Engineer: The target is RAV1, a DNA-binding protein from Arabidopsis thaliana, and the binder is a nanobody.

Target sequence: GSSGSSGRSAEALFEKAVTPSDVGKLNRLVIPKHHAEKHFPLPSSNVSVKGVLLNFEDVNGKVWRFRYSYWNSSQSYVLTKGWSRFVKEKNLRAGDVVSFSRSNGQDQQLYIGWKSRSGSDLDASGPSSG

Starting nanobody: EVQLVESGGGLVQPGGSLRLSCTTSTSGSVVSNMGWYRQAPGKQRELVASINVLGNTNYADSMKGRFTISRDNARNTVFLEMNNLTTEDTAVYYCNAKVYDDGLTPHYYWGQGTQVTVSS

The predicted pose of the binder on its target:
């Protein structure tokens, strides 16, 4: 049964359908530039390419720490260092959607969610053979 | 072993300015959100402003336009620039920091407070 809870307040920031590269050997998630610049700004004037450590809470309360940085070589904003463990634990595959939100509370807690792309069962005309 | 050290409070005339700073020292723990709260005599502690590691800010409505929060991530230091002060800004100002332990559990720490007194 669904839980119609209204006790948690968060602003949805964006979603991304992960690419094969996001779940592959590169061990990083590319954040689309317009989302990164709007929601995850990096101070560019005094920041080296070291990036910052961000902590995201998933729906189960587990906190995931990723390094968020800008890679000059690919001109991309990326989450690394821990991303591959998230991919493995959640069994993310290309086309799955990751979602990001931020608490409206004073601590500005960041949240990460995911859902399978296979939620579309438009072909519901017959049972699949086992 | 997380310690927050505030500085920059004091006595100032109405219309004046002060800059508060607060450094969070840790033994390698990750400092996330930092902020400033204040408590006037007989009142509850209230948010002034907060800032996350990305520089996203949150200001109490009454502080907009007069106060500016900023941070130096390399030093885990948060600043509050307070301008156009009035006697109603008189309070103890507390630094707050959200710090994650090795198990990635967040903990909230407070400084001892620094007095700001606005008086003619």
């Amino acid at each position: 049964g669904s839980s119609g809870s209204s006790g948690r307040s968060a602003e949805a920031l964006f979603e991304k359908a992960v690419t094969p590269s996001d779940v592959g050997k590169l061990n990083r998630l590319v954040i689309p530039k317009h989302h990164a610049e709007k929601h995850f700004p990096l101070p560019s004037s005094n920041v080296s390419v070291k990036g910052v450590l961000l902590n995201f809470e998933d729906v189960n309360g587990k906190v995931w720490r990723f390094r968020y940085s800008y890679w000059n070589s690919s001109q991309s904003y990326v989450l690394t260092k821990g991303w591959s463990r998230f991919v493995k634990e959640k069994n993310l595959r290309a086309g799955d959607v990751v979602s990001f939100s931020r608490s409206n509370g004073q601590d500005q807690q960041l949240y990460i969610g995911w859902k399978s792309r296979s939620g579309s069962d438009l072909d519901a005309s017959g049972p699949s053979s086992g | 072993e997380v310690q927050l050290v505030e500085s920059g409070g004091g006595l100032v005339q109405p219309g004046g300015s002060l800059r508060l700073s607060c450094t969070t020292s840790t033994s390698g723990s990750v400092v996330s959100n930092m902020g400033w709260y204040r408590q006037a005599p007989g009142k509850q502690r209230e948010l002034v402003a907060s800032i996350n590691v990305l520089g996203n800010t949150n200001y109490a409505d009454s502080m907009k336009g007069r106060f500016t929060i900023s941070r130096d991530n390399a030093r885990n230091t948060v600043f509050l620039e307070m301008n156009n002060l009035t006697t109603e800004d008189t309070a103890v100002y507390y630094c707050n920091a959200k710090v994650y332990d090795d198990g990635l559990t967040p903990h909230y720490y407070w400084g001892q407070g620094t007095q700001v007194t606005v008086s003619s």

Where is the site?

Analyst: It spans the target's His39 to Pro43 stretch, strand residues including Leu54, Val63, Arg65 and Arg102, and the Asn104 to Gln109 loop. Numbering is sequential along each chain, not an antibody scheme. All structures and outcomes here are computed, not measured.

Engineer: The nanobody's Leu104, in CDR3, rests against the target's Val63 and Arg65. What does p.Leu104Glu do?

Analyst: It is predicted to weaken binding sharply, and no reliable pose emerges. Glutamate could pair with arginine, but this spot probably favors nonpolar contact with the valine and the arginine's hydrocarbon stem.

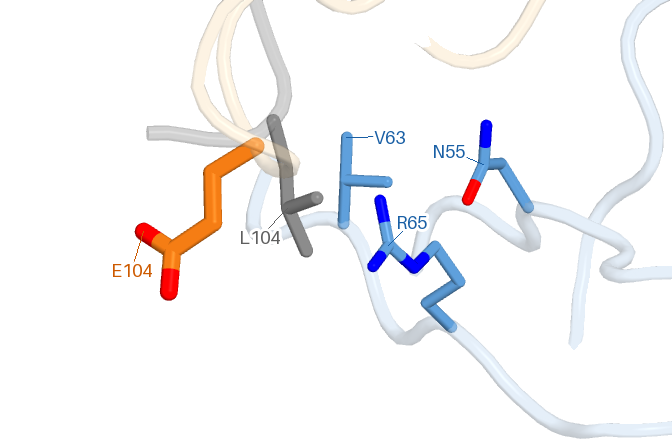
p.Leu104Glu near target Asn55, Val63 and Arg65, with the old side chain gray, the new orange and target residues blue. Throughout, dashed lines are the polar contacts of just the one model drawn; the text counts only contacts that most of the models share.

Engineer: And p.Leu104Tyr, against the same pair?

Analyst: It scores below the baseline, still the starting design. Tyrosine only grazes the target's Val63, Arg65 and Arg85, suggesting that the ring fits less snugly than leucine.

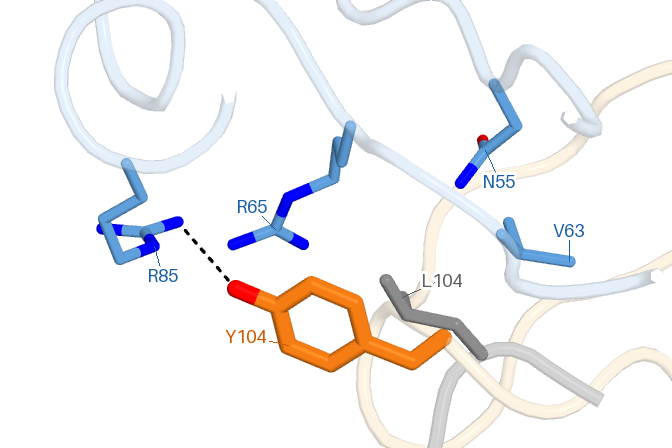
p.Leu104Tyr near target Val63, Arg65 and Arg85.

Engineer: One mutant combines p.Ser29Asn and p.Asn56Tyr. Ser29 in CDR1 has no stable target contact, while Asn56 in CDR2 brushes the target's His39, Pro41, Arg102 and Gln108.

Analyst: Predicted affinity is higher, so both changes enter the baseline. Tyr56 lies against His39 and Arg102 and hydrogen-bonds to the His39 backbone, while the nanobody's Asn52 gains contact with target Gln108. Asn29 makes no lasting contact, so tyrosine is the likelier contributor, though the pairing leaves that open.

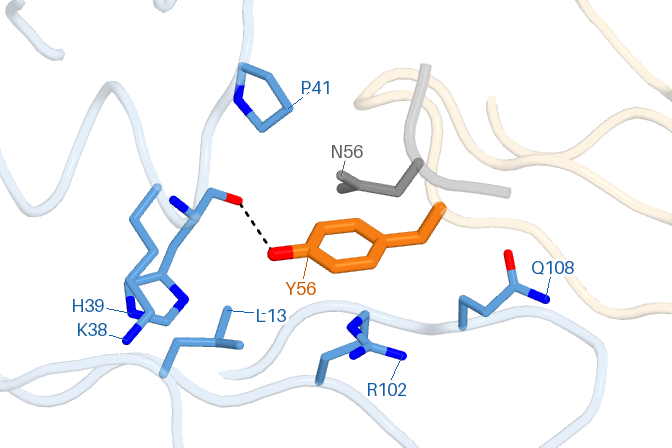
p.Asn56Tyr near target His39, Pro41, Arg102 and Gln108.

Engineer: What about p.Tyr56Phe, which takes the hydroxyl off that ring beside His39 and Arg102?

Analyst: The mutant scores below the baseline. Phenylalanine keeps Arg102 but loses both the packing and the hydrogen bond with His39, and the nanobody's Val30 leaves target Leu53. The hydroxyl probably anchors the ring.

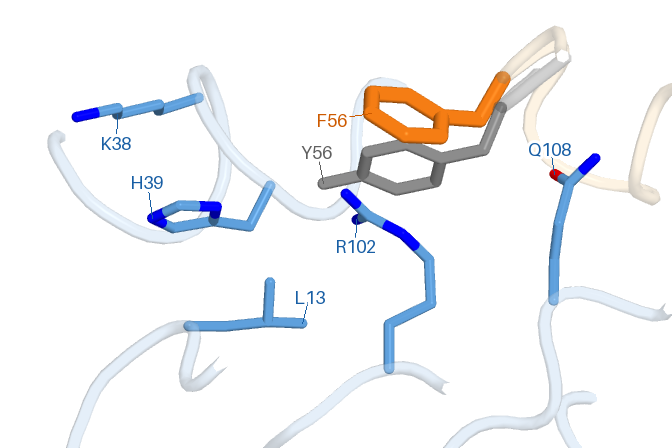
p.Tyr56Phe near target His39 and Arg102.

Engineer: Suppose p.Thr57Ser comes with p.Leu104Asp. Thr57 in CDR2 skims the target's Gln108, and Leu104 covers its Val63 and Arg65.

Analyst: Predicted affinity is far lower, with no dependable pose. Aspartate may share glutamate's mismatch with that patch, but the serine's part cannot be separated.

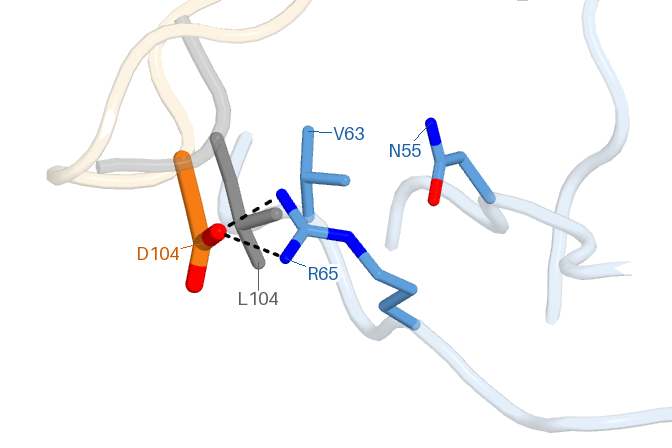
p.Leu104Asp near target Asn55, Val63 and Arg65.

Engineer: How does p.Val30Pro fare with p.Tyr56Gly? Val30 in CDR1 touches the target's Leu53 and Arg65, and Tyr56 holds its His39 and Arg102.

Analyst: Together they are predicted to weaken binding greatly, and the complex has no clear arrangement. Glycine gives up the ring and hydroxyl, while proline may distort CDR1. Either could be responsible.

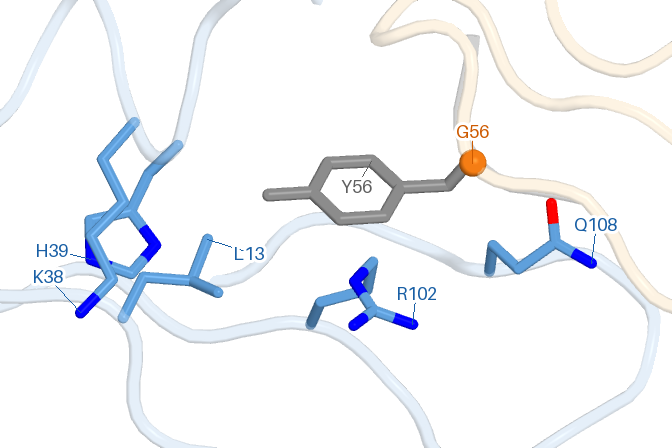
p.Tyr56Gly, laid onto the earlier design's pose, near target His39 and Arg102.

Engineer: Take p.Ser50Gln with p.Tyr56Trp. Ser50 in CDR2 hydrogen-bonds to the target's Gln108 and Gln106 backbone, and Tyr56 to its His39 backbone.

Analyst: This scores far below the baseline, without a trustworthy pose. Both side chains grow, so crowding is plausible, and tryptophan lacks the hydroxyl. Neither effect is isolated.

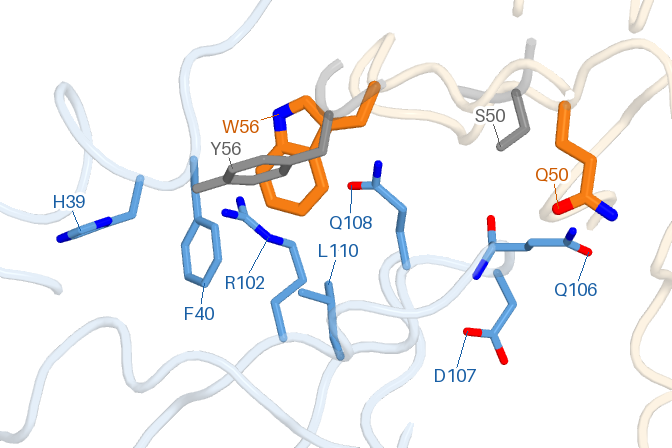
p.Ser50Gln and p.Tyr56Trp near target His39, Arg102, Gln106 and Gln108.

Engineer: In CDR3, Asp101 lightly touches the target's Arg65, and Leu104 meets both Val63 and Arg65. What of p.Asp101Gly with p.Leu104Ile?

Analyst: Predicted affinity is much lower, and the placement is uncertain. Glycine may loosen the loop, or isoleucine's branching near the backbone may spoil the fit despite its nonpolar character.

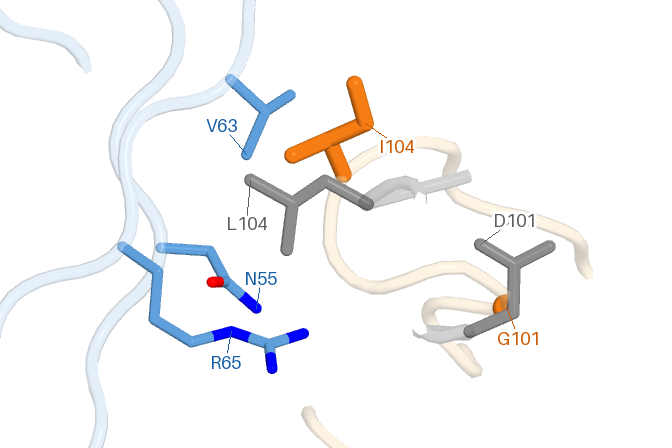
p.Asp101Gly and p.Leu104Ile near target Val63 and Arg65.

Engineer: Met34 in CDR1 has no consistent contact with the target. What happens with p.Met34Val?

Analyst: It is predicted to strengthen binding and joins the baseline. Valine makes no stable contact either, so the interface doesn't explain the gain. This position usually faces a nanobody's core and might influence how the loops sit.

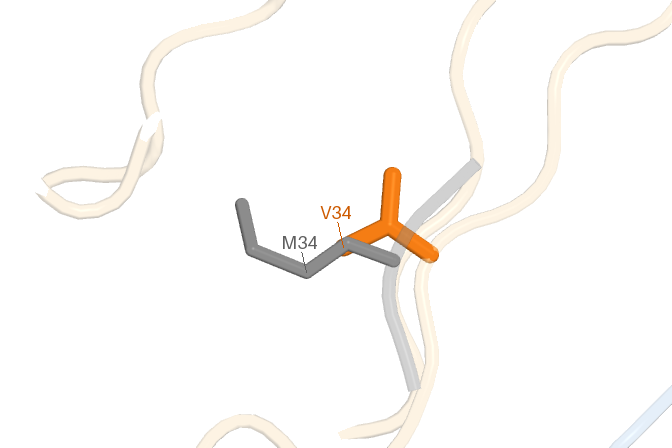
p.Met34Val, with no target residue close enough to draw.

Engineer: The nanobody's Leu54, in CDR2, nestles among the target's Phe40, Leu54 and Leu110. How does p.Leu54Phe compare?

Analyst: It scores far below the baseline. The ring keeps those partners and adds target Pro41 and Tyr68. The nanobody's Tyr56 gains a hydrogen bond to the target's Lys38 backbone, but its Asn52 loses one to the Gln108 backbone. The extra bulk may shift CDR2, outweighing the added contact.

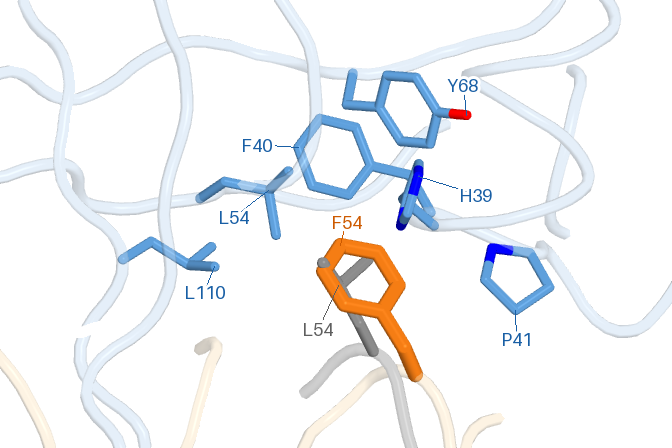
p.Leu54Phe near target Phe40, Pro41, Leu54, Tyr68 and Leu110.

Engineer: Asn58 in CDR2 just reaches the target's Gly105, Gln106 and Gln108. What about p.Asn58Arg?

Analyst: Predicted affinity is higher, and the change is carried forward. Arginine lies along target Asn104 and hydrogen-bonds to the backbone of Ser103, Asn104 and Gly105. Its length and hydrogen-bond donors suit backbone carbonyls, apparently offsetting the nearby positive charge of target Arg102.

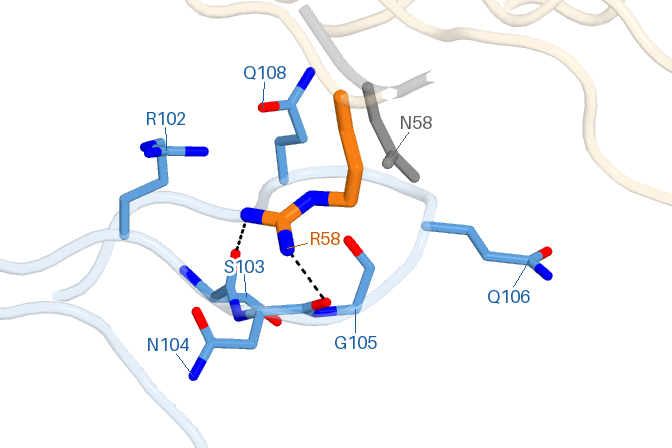
p.Asn58Arg near target Arg102, Ser103, Asn104 and Gly105.

Engineer: Tyr100 in CDR3 leans on the target's Asn55 and Val63 and hydrogen-bonds to its Gln109. And with p.Tyr100Gln?

Analyst: That is predicted to weaken binding substantially. Glutamine retains only Asn55. Target Arg65 also loses its hydrogen bond with the nanobody's Asp101 backbone and its contact with Leu104, so the ring probably braces the surrounding loop.

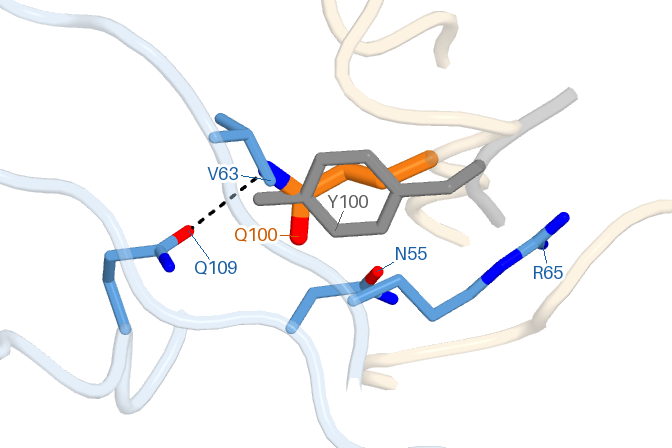
p.Tyr100Gln near target Asn55, Val63, Arg65 and Gln109.

Engineer: Asn33 in CDR1 touches the target's Asp107 and hydrogen-bonds to its Gln108. Where does p.Asn33Leu land?

Analyst: It scores below the baseline. Leucine touches both but cannot make that bond, and the nanobody's Tyr37, Ser50 and Asn52 lose hydrogen bonds to the same target loop. New contacts form elsewhere, including nanobody Tyr56 bonding to target Arg102, but seemingly don't make up for the disturbed polar network.

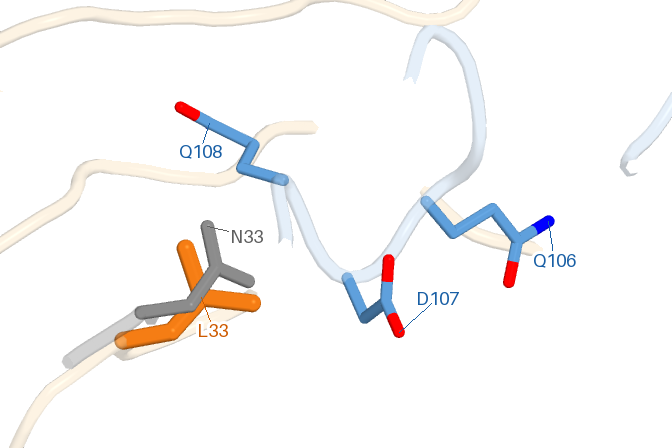
p.Asn33Leu near target Gln106, Asp107 and Gln108.

Engineer: And p.Ser50Phe, where the nanobody's serine hydrogen-bonds to the target's Gln108 and Gln106 backbone?

Analyst: Predicted affinity is far lower, with no convincing pose. Phenylalanine removes the hydroxyl and probably crowds the loop. A need for a small residue would also fit the earlier mutant carrying glutamine here.

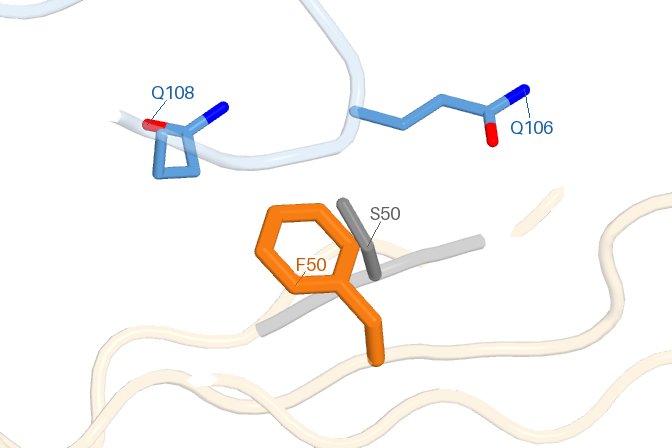
p.Ser50Phe near target Gln106 and Gln108.

Engineer: What does p.Leu54Gly do to the nanobody's hold on target Phe40, Leu54 and Leu110?

Analyst: It is predicted to weaken binding severely, and no pose is well defined. Glycine presumably leaves the hydrophobic pocket empty. Alongside the phenylalanine result, that suggests a pocket sized for leucine.

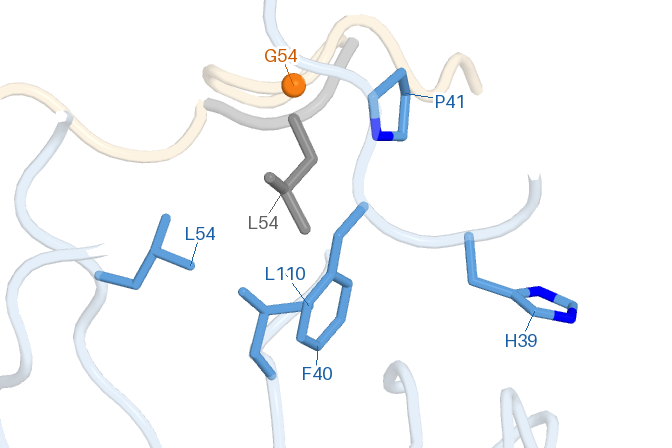
p.Leu54Gly, laid onto the earlier design's pose, near target Phe40, Leu54 and Leu110.

Engineer: Which design is best overall?

Analyst: The one carrying p.Ser29Asn, p.Met34Val, p.Asn56Tyr and p.Asn58Arg. It scores far above the start, and its interface is confidently predicted.

Final nanobody: EVQLVESGGGLVQPGGSLRLSCTTSTSGNVVSNVGWYRQAPGKQRELVASINVLGYTRYADSMKGRFTISRDNARNTVFLEMNNLTTEDTAVYYCNAKVYDDGLTPHYYWGQGTQVTVSS

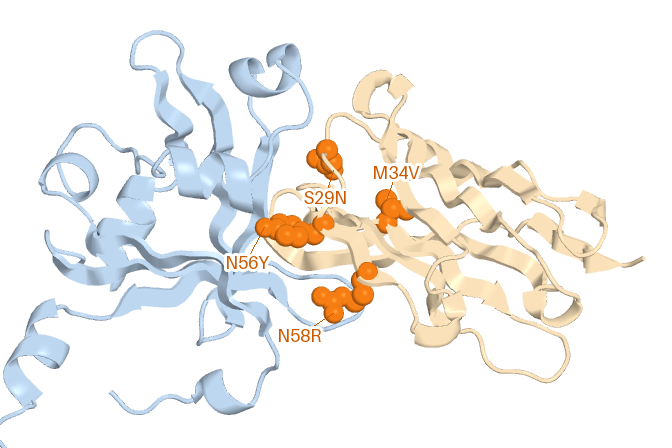
The whole final complex, with the target pale blue, the binder pale orange and side chains that differ from the start as orange spheres.

Engineer: So what does this target want from a binder?

Analyst: The predictions favor well-fitted nonpolar side chains: leucine at binder position 54 against target Phe40, Leu54 and Leu110, and leucine at 104 against target Val63 and Arg65. They favor tyrosines that both pack and hydrogen-bond, at binder 56 beside target His39 and Arg102, and at 100 beside target Val63 and Gln109.

Along the target's Ser103 to Gln109 stretch, they favor polar partners: the binder's Asn33, a small Ser50 and a long Arg58. Its Lys98 forms a salt bridge to target Asp107, though no mutant tests that. Valine is preferred to methionine at 34, for reasons the contacts don't show.

On the binder, the predictions argue against acidic or aromatic residues at 104, a ring or glycine at 54, bulk at 50, leucine at 33, and losing either the hydroxyl at 56 or the ring at 100.